The target is a UBN2 domain-containing protein from Nicotiana, possibly a single domain of the full protein. Its site is almost entirely helical and mixes hydrophobic, polar and charged side chains.

Target sequence: MTVVQVNNKARNLLYNAISGEEYEKISSCNTTKEMWDKLEVTYEGTNKVKETHINMLVHDYELFQMKEGESIEEMFARFNKIISDLKAFGKPYSSGDQVRKVLRSLPTTWQTKVVTLESQDLNKLSYDELRGELIAFEKTHFKKTNQEEIAKENGT

Starting design, a 63-residue minibinder with two helices: SDEEDLSESELELRIELRNRILKDIADTEEIIRRAEAKGPRAAKIKAQAERILASLEELLAKV

Structure prediction before any mutation:
Amino acid sequence: MTVVQVNNKARNLLYNAISGEEYEKISSCNTTKEMWDKLEVTYEGTNKVKETHINMLVHDYELFQMKEGESIEEMFARFNKIISDLKAFGKPYSSGDQVRKVLRSLPTTWQTKVVTLESQDLNKLSYDELRGELIAFEKTHFKKTNQEEIAKENGT
Amino acid sequence: SDEEDLSESELELRIELRNRILKDIADTEEIIRRAEAKGPRAAKIKAQAERILASLEELLAKV
Repeated sequence: MTVVQVNNKARNLLYNAISGEEYEKISSCNTTKEMWDKLEVTYEGTNKVKETHINMLVHDYELFQMKEGESIEEMFARFNKIISDLKAFGKPYSSGDQVRKVLRSLPTTWQTKVVTLESQDLNKLSYDELRGELIAFEKTHFKKTNQEEIAKENGT
Repeated sequence: SDEEDLSESELELRIELRNRILKDIADTEEIIRRAEAKGPRAAKIKAQAERILASLEELLAKV
């Protein structure tokens, strides 16, 4: 019997009712048992609160959408926060799941880019690559046009 | 002296109890931090976790 088995033997006395032969070896068993019982009840409360928080985060993930007027960088910052919180509670999403969710979260003004990306093998498109693709498209089709207008006004 | 006569098995059990309380405290503190960052939507979650944290700290003080 190892040191670990000695500890397990003492814990088994608390779970299975103390045998008469072993009770005398654990002089404070009732007090320790009371503390273990209180911890178990408190831990159940912690698990309930954790589950409630996870459910709220999953709800946020499922309802996630790009906001009107939001940049790609701002959208990814909000999405990354949800993903990070879920990962911290042991609910990670795969890169593929994240890619598919982001594509579903883009408004119709992005439909041409979404269709193009979806024609590819999405299992080969990483989350970081998706971010780069969307930023580049945004700069080329939305922000570049604004810069050209500003440059024309200032170029006189 | 009852406090000085704790068996090796009782001491080891108290150490494990303390370690599990500390782990539960850390988990509860993480819940509080993330609920606080979430704002008013998570206020009930934060309040419940704070009450649990107080219970865990009280228990830790007894171990």

All structures and binding outcomes here are computed, and none is measured. Each candidate is built on the template, meaning the best design so far, and compared with it.

Engineered into the starting template, Ser7His and Leu59Phe loosen predicted binding. Binder Ser7, in a loop, only grazes target Lys25, while Leu59, in helix 2, rests on target Met35 and Leu39. The candidate has no reliable pose. A phenyl ring may be too bulky here, but the two substitutions cannot be separated.

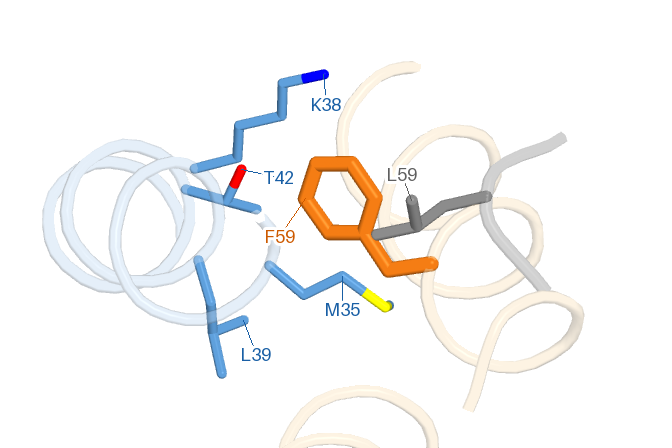
Leu59Phe beside target Met35, Lys38, Leu39 and Thr42, with the old side chain gray, the new one orange and target residues blue. Dashes in these pictures mark polar contacts in a single prediction; the text counts only contacts that most of the models share.

Leu17Asn with Ile45Lys shows a computed loss in affinity. Leu17, in helix 1, lies against target Met35, Trp36 and Leu39, and Ile45, in helix 2, against target Thr52, His53 and Met56. Both hydrophobic side chains become polar and no dependable pose emerges. Either could be responsible.

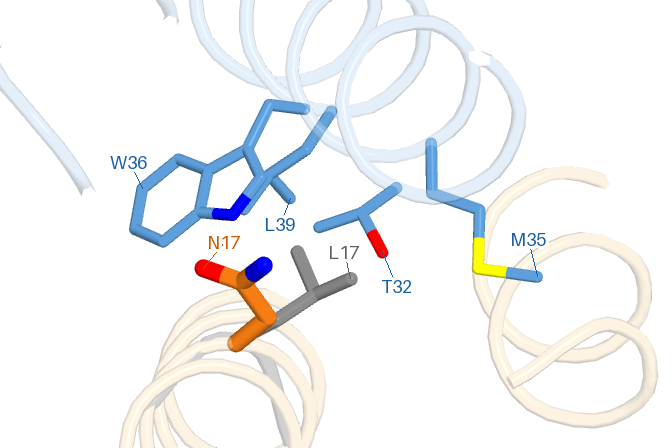
Leu17Asn, laid onto the template's pose, with target Thr32, Met35, Trp36 and Leu39.

The candidate carrying Leu13Ala and Ile52Asp is predicted to associate less readily than the template. Binder Leu13 touches target Leu14, and Ile52 covers target Gly45, Thr46 and Val49. The complex becomes uncertain, perhaps because alanine offers less surface, or because a carboxylate is costly to bury on an uncharged patch.

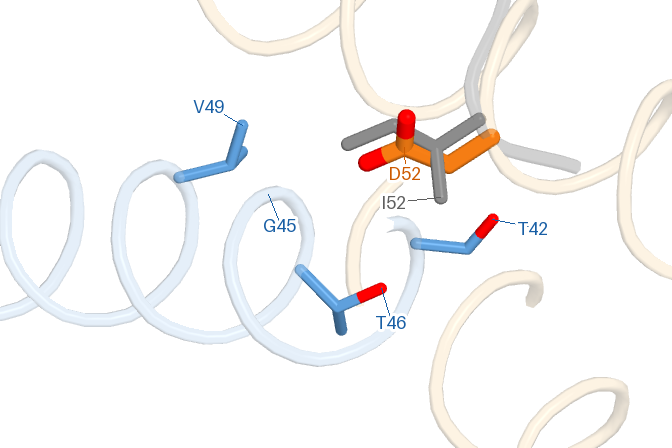
Ile52Asp, laid onto the template's pose, with target Thr42, Gly45, Thr46 and Val49.

Given Gln48Leu, the binder is expected to bind worse. Gln48, in helix 2, leans on target Val49. Leucine looks a natural partner for valine, yet the candidate cannot be placed with confidence, and the contacts do not say why.

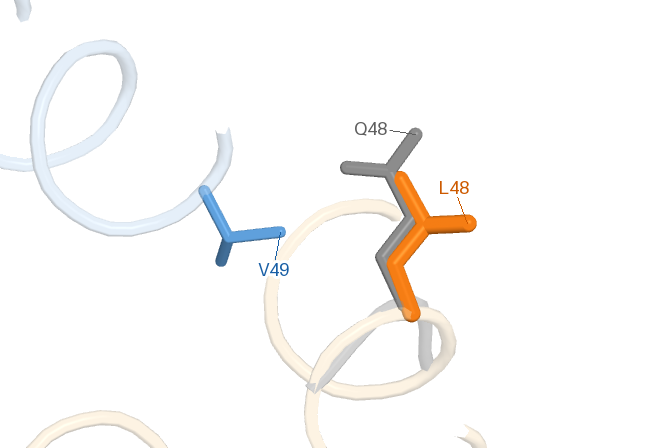
Gln48Leu, laid onto the template's pose, with target Val49.

For Leu11Glu against the template, the prediction is worse. Leu11, in helix 1, makes no lasting target contact, but with glutamate there is no reliable pose. Any effect may be indirect, through the binder's own structure.

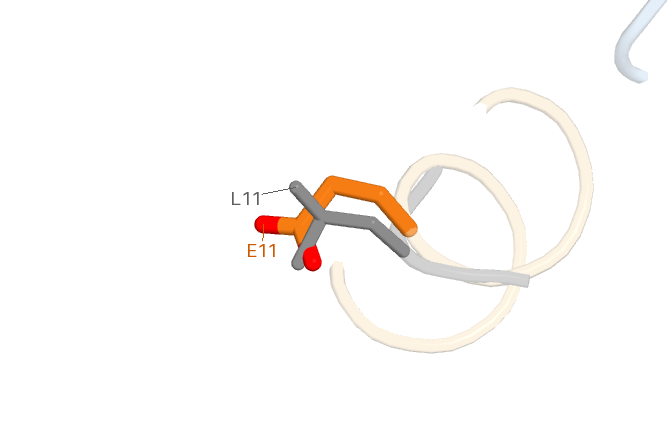
Leu11Glu, laid onto the template's pose, with no target residue near enough to draw.

Lys38Tyr versus the template: much stronger predicted binding. In helix 1, binder Lys38 forms a salt bridge with target Asp60. Tyrosine hydrogen-bonds to that aspartate and also lies against target Met56 and Leu57, so it plausibly wins by adding a broad nonpolar face while keeping a polar link. The pose shifts: binder Thr28 gains a hydrogen bond to target Thr46, while binder Ile31, Arg34 and Ile52 lose packing on target Phe89, Asp85 and Thr46, respectively. This candidate becomes the template.

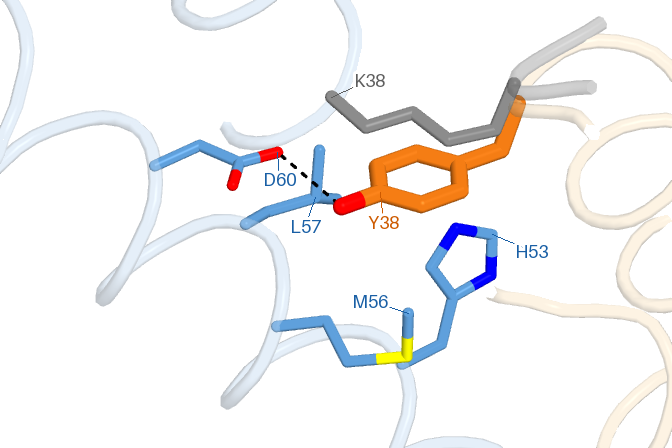
Lys38Tyr with target His53, Met56, Leu57 and Asp60.

Introducing Arg14Glu roughly preserves predicted binding. Arg14, in helix 1, hydrogen-bonds to target Thr32 and touches Met35, whereas glutamate holds no steady contact. The pose moves and binder Leu17 leaves target Leu39. The arginine's contacts appear dispensable, but with no gain the template stands.

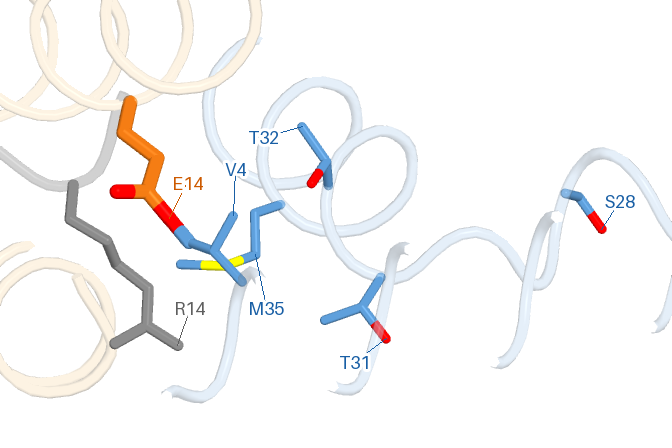
Arg14Glu with target Val4, Ser28, Thr31, Thr32 and Met35.

Ala37Ser brings a computed gain in affinity. Ala37, in helix 1, only brushes target Lys81, and serine's hydroxyl turns this into a hydrogen bond, a likely source of the gain. In the shifted pose, binder Ile31 and Arg34 recover their packing on target Phe89 and Asp85, and Tyr38 reaches target Lys81. Binder Arg14 and Tyr38 lose their hydrogen bonds to target Thr32 and Asp60, and Ile45 leaves target Met56. Ser37 joins Tyr38 in the template.

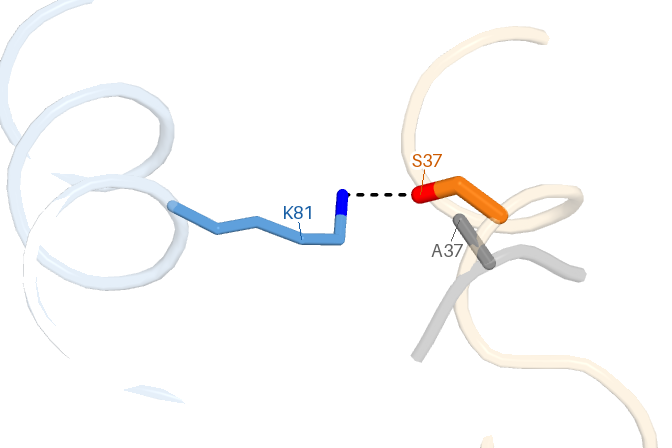
Ala37Ser with target Lys81.

The Ile31Arg candidate is predicted to associate far less readily. Ile31, in helix 1, sits against target Lys50 and Phe89. Arginine still meets Phe89 but brings a positive charge close to Lys50, so repulsion probably adds to the cost of losing a compact hydrophobic residue. The pose shifts, and binder Arg34 comes off target Ala88.

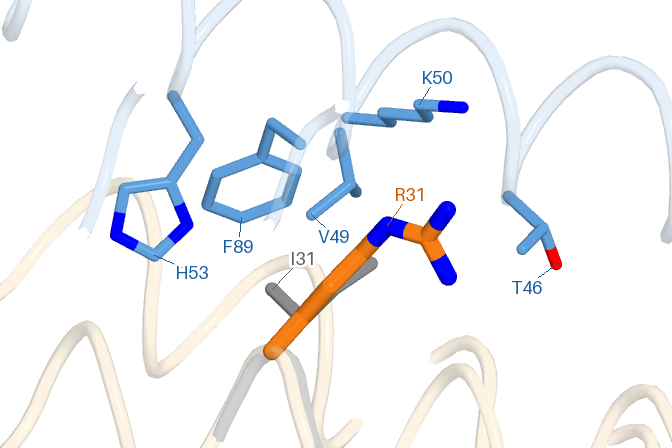
Ile31Arg, with the old binder laid onto the new pose, among target Thr46, Val49, Lys50, His53 and Phe89.

With Ile31Lys and Tyr38Phe, the binder is expected to bind much worse. Binder Lys31 touches target Thr46, Val49 and Lys50 but misses Phe89. Phe38 keeps target Met56 and Leu57 and adds His53, yet gives up Lys81 and, lacking a hydroxyl, the hydrogen bond that Tyr38 makes to target Asp85 in this template. Binder Ser37 loses its bond to target Lys81, and Arg34 its packing on target Asp85 and Ala88. Since a positive charge at 31 already does poorly alone, the hydroxyl's value remains unclear.

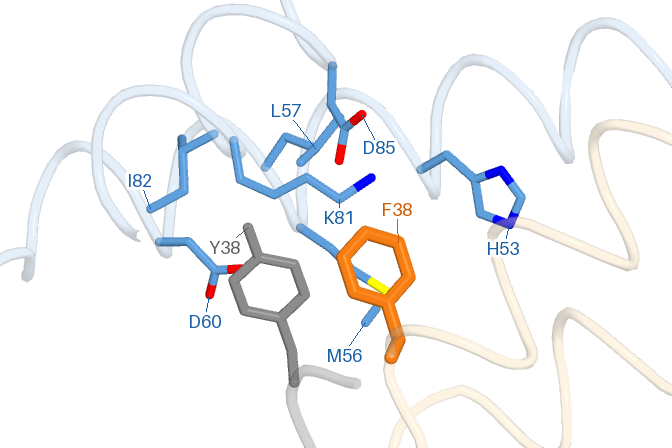
Tyr38Phe with target His53, Met56, Leu57, Asp60, Lys81, Ile82 and Asp85.

For Ala35Glu, the prediction is far worse than for the template. Ala35, in helix 1, hardly reaches target His53. Glutamate packs against it and forms a hydrogen bond, while binder Arg34 ends up near the like-charged target Lys81. The added contacts do not explain the loss, though confining a large charged group in alanine's space may cost more than the bond returns.

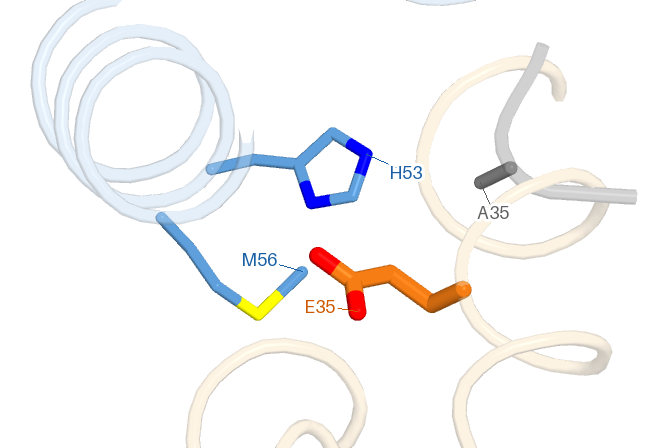
Ala35Glu with target His53 and Met56.

Arg41Asn versus the template: much weaker predicted binding. Arg41, in helix 2, lies along target Met56 and forms a salt bridge with Asp60. Asparagine is shorter and neutral, and the candidate has no trustworthy pose, which suggests that reach and positive charge matter here.

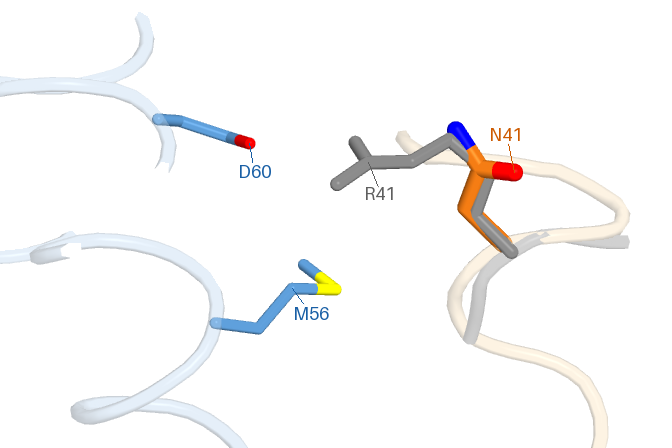
Arg41Asn, laid onto the template's pose, with target Met56 and Asp60.

Built into the template, Ala42Asn leaves predicted binding about the same. Ala42, in helix 2, skims target Met56, and asparagine makes fuller contact. Target Met56 also gains binder Ile45 but loses Tyr38, and the hydrogen bond to target Thr32 passes from binder Glu10 to Arg14. These exchanges seem to cancel, and Ala42 stays.

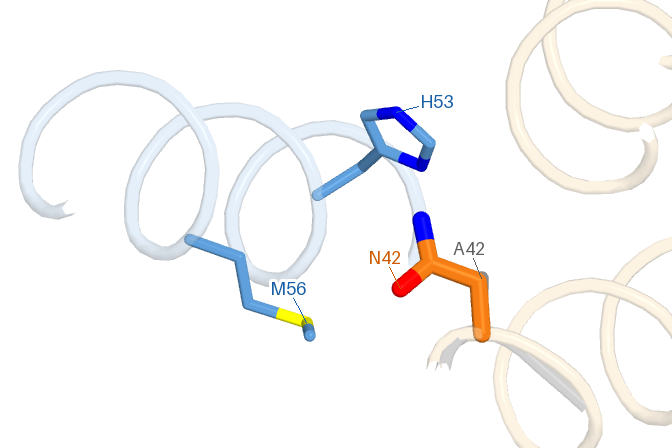
Ala42Asn, with the old binder laid onto the new pose, beside target His53 and Met56.

Ala49Val with Leu59Ile shows a large computed loss in affinity. In helix 2, binder Val49 packs against target Val49, which alanine scarcely reaches. Ile59 keeps target Lys38 and Leu39 but loses Met35. As the pose shifts, binder Leu17 also leaves target Met35, binder Glu10 loses its bond to target Thr32, and binder Leu13 meets target Leu13. Either crowding at 49 or altered branching at 59 could be the cause.

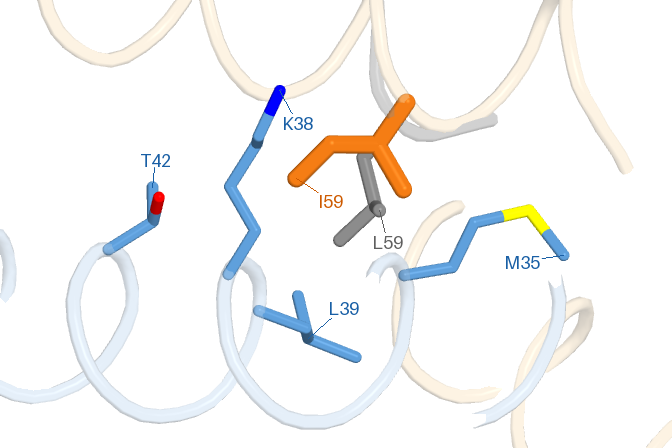
Leu59Ile, with the old binder laid onto the new pose, beside target Met35, Lys38, Leu39 and Thr42.

The candidate carrying Asp2Ser and Asp24Phe is modelled as associating far less readily. Binder position 2, in a loop, has no steady target contact either way. Asp24, in helix 1, touches target Tyr43 and hydrogen-bonds to Thr46, while phenylalanine lies on Leu39 and Tyr43 and abandons Thr46. The pose shifts, and binder Tyr38 leaves target Lys81 and switches its hydrogen bond from Asp85 to Asp60. The ring's bulk is the likelier cause, though it is not tested alone.

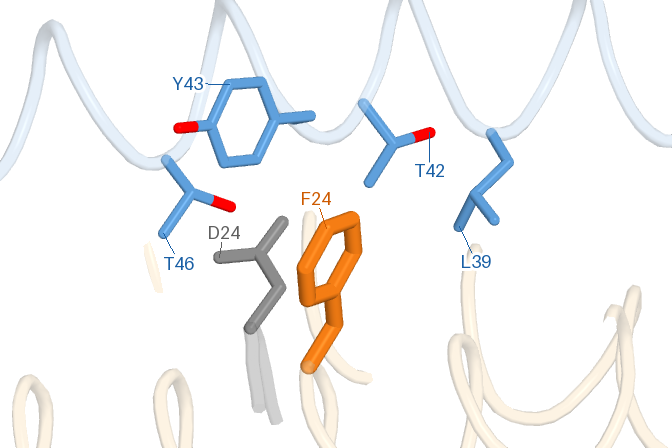
Asp24Phe with target Leu39, Thr42, Tyr43 and Thr46.

Given Glu3Gly and Ile31Gln, the binder is expected to bind much worse. Loop position 3 makes no lasting contact before or after. Gln31 keeps target Phe89 but loses Lys50. Binder Arg34 comes off target Asp85 and Ala88, although Arg14 regains its bond to target Thr32. Glycine may contribute, but every polar replacement at 31, charged or neutral, accompanies a large loss, pointing to a need for hydrophobicity.

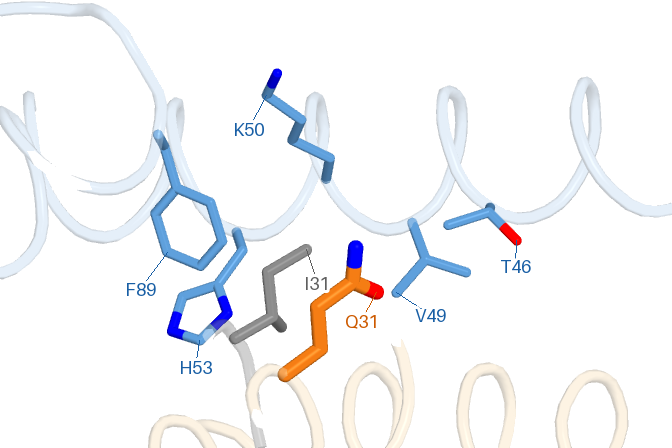
Ile31Gln with target Thr46, Val49, Lys50, His53 and Phe89.

For Asp24Val with Ile45Asn, the prediction is better than for the template. Val24 gives up the hydrogen bond to target Thr46 but stays against both Tyr43 and Thr46, without a charge to bury. Asn45 keeps target Thr52, trades His53 for Val49 and hydrogen-bonds to that valine's backbone. Binder Ile31 gains target Val49, and Tyr38 gains target His53 while losing Lys81 and its bond to Asp85. Binder Arg34 leaves target Ala88 and nears Lys81. Either substitution could drive the gain, and both enter the template.

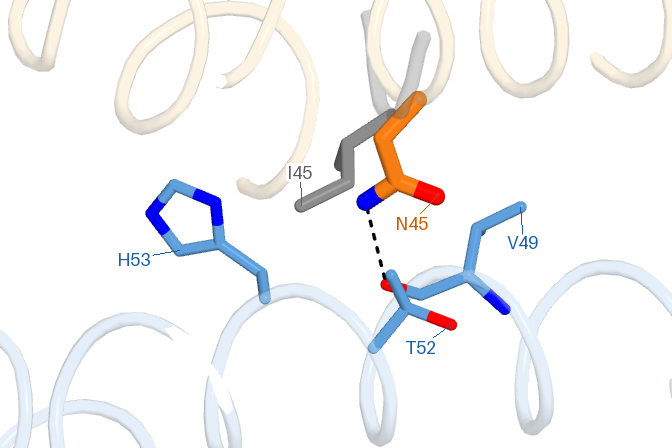
Ile45Asn, with the old binder laid onto the new pose, beside target Val49, Thr52 and His53.

Arg14Lys with Asn45Met versus the template: much weaker predicted binding. Binder Lys14 touches target Thr32 in place of Met35. Met45 spreads over target Thr52, His53 and Met56 but loses the backbone bond to Val49. Binder Val24 leaves target Thr46, Ile31 trades target Phe89 for Thr46, Arg34 moves away from target Lys81, and Lys62 meets target Met35. Position 14 tolerates glutamate in an earlier template, so suspicion falls on methionine, without proof.

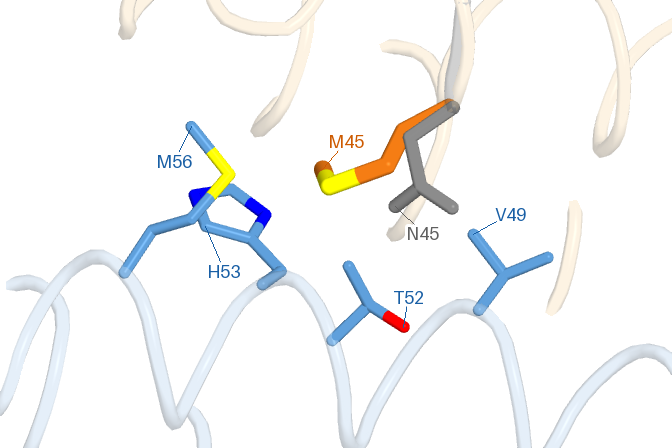
Asn45Met, with the old binder laid onto the new pose, beside target Val49, Thr52, His53 and Met56.

Engineered into the template, Leu17Ile approximately preserves predicted binding. Isoleucine retains target Met35 and Trp36 but loses Leu39, a contact that appears to matter little while the residue stays hydrophobic. Leu17 is kept.

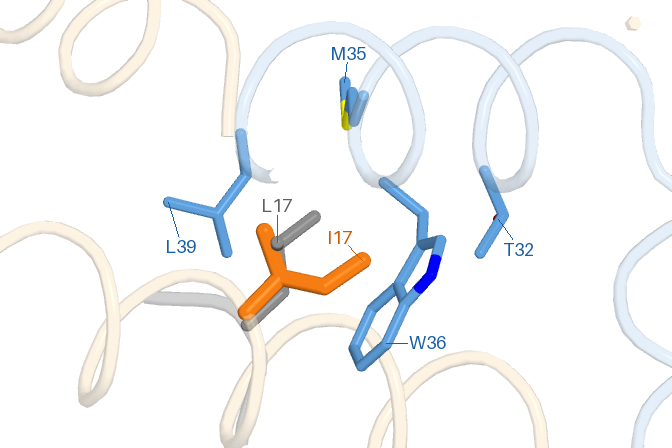
Leu17Ile with target Thr32, Met35, Trp36 and Leu39.

The best design overall carries Asp24Val, Ala37Ser, Lys38Tyr and Ile45Asn. It has a confidently modelled interface and is predicted to bind far better than the starting design.

Final sequence: SDEEDLSESELELRIELRNRILKVIADTEEIIRRAESYGPRAAKNKAQAERILASLEELLAKV

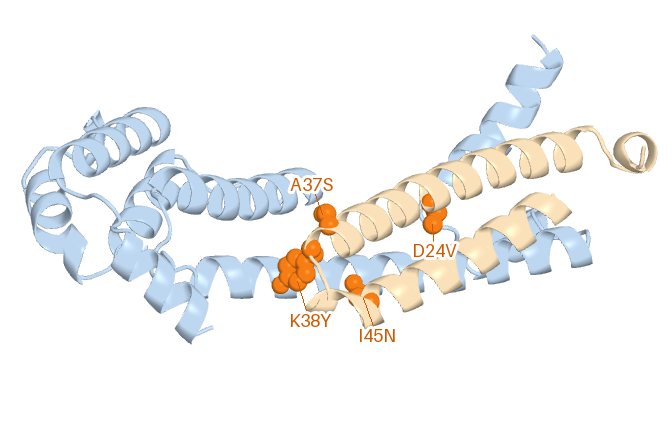
The whole final complex, with the target pale blue, the binder pale orange and side chains that differ from the start as orange spheres.

The predictions favor aliphatic side chains along much of this site. Binder Leu17, Ile21 and Leu59 cover the patch formed by target Met35, Trp36 and Leu39, with isoleucine also acceptable at 17. Binder Ile52 and Leu56 follow target Thr42, Gly45 and Val49. The clearest case is binder Ile31, against target Val49, Lys50 and Phe89.

Around target Met56 and Asp60, the predictions favor tyrosine at binder 38, offering a ring and a hydroxyl, and a long, positive arginine at 41. A small hydroxyl at 37 suits target Lys81. Valine at 24, against target Tyr43 and Thr46, and asparagine at 45, bonded to the backbone of target Val49, are favored as a pair.

The changes to avoid, on these predictions, are polar or positive residues at binder 31, glutamate at 35, and replacing Arg41 with asparagine, Gln48 with leucine or Leu11 with glutamate. Phenylalanine at 24 or 59, isoleucine at 59, valine at 49, lysine or methionine at 45, asparagine at 17 and aspartate at 52 are also suspect, though each appears only alongside another substitution. Positions 14 and 42 show some latitude, and an added contact alone does not guarantee better predicted binding.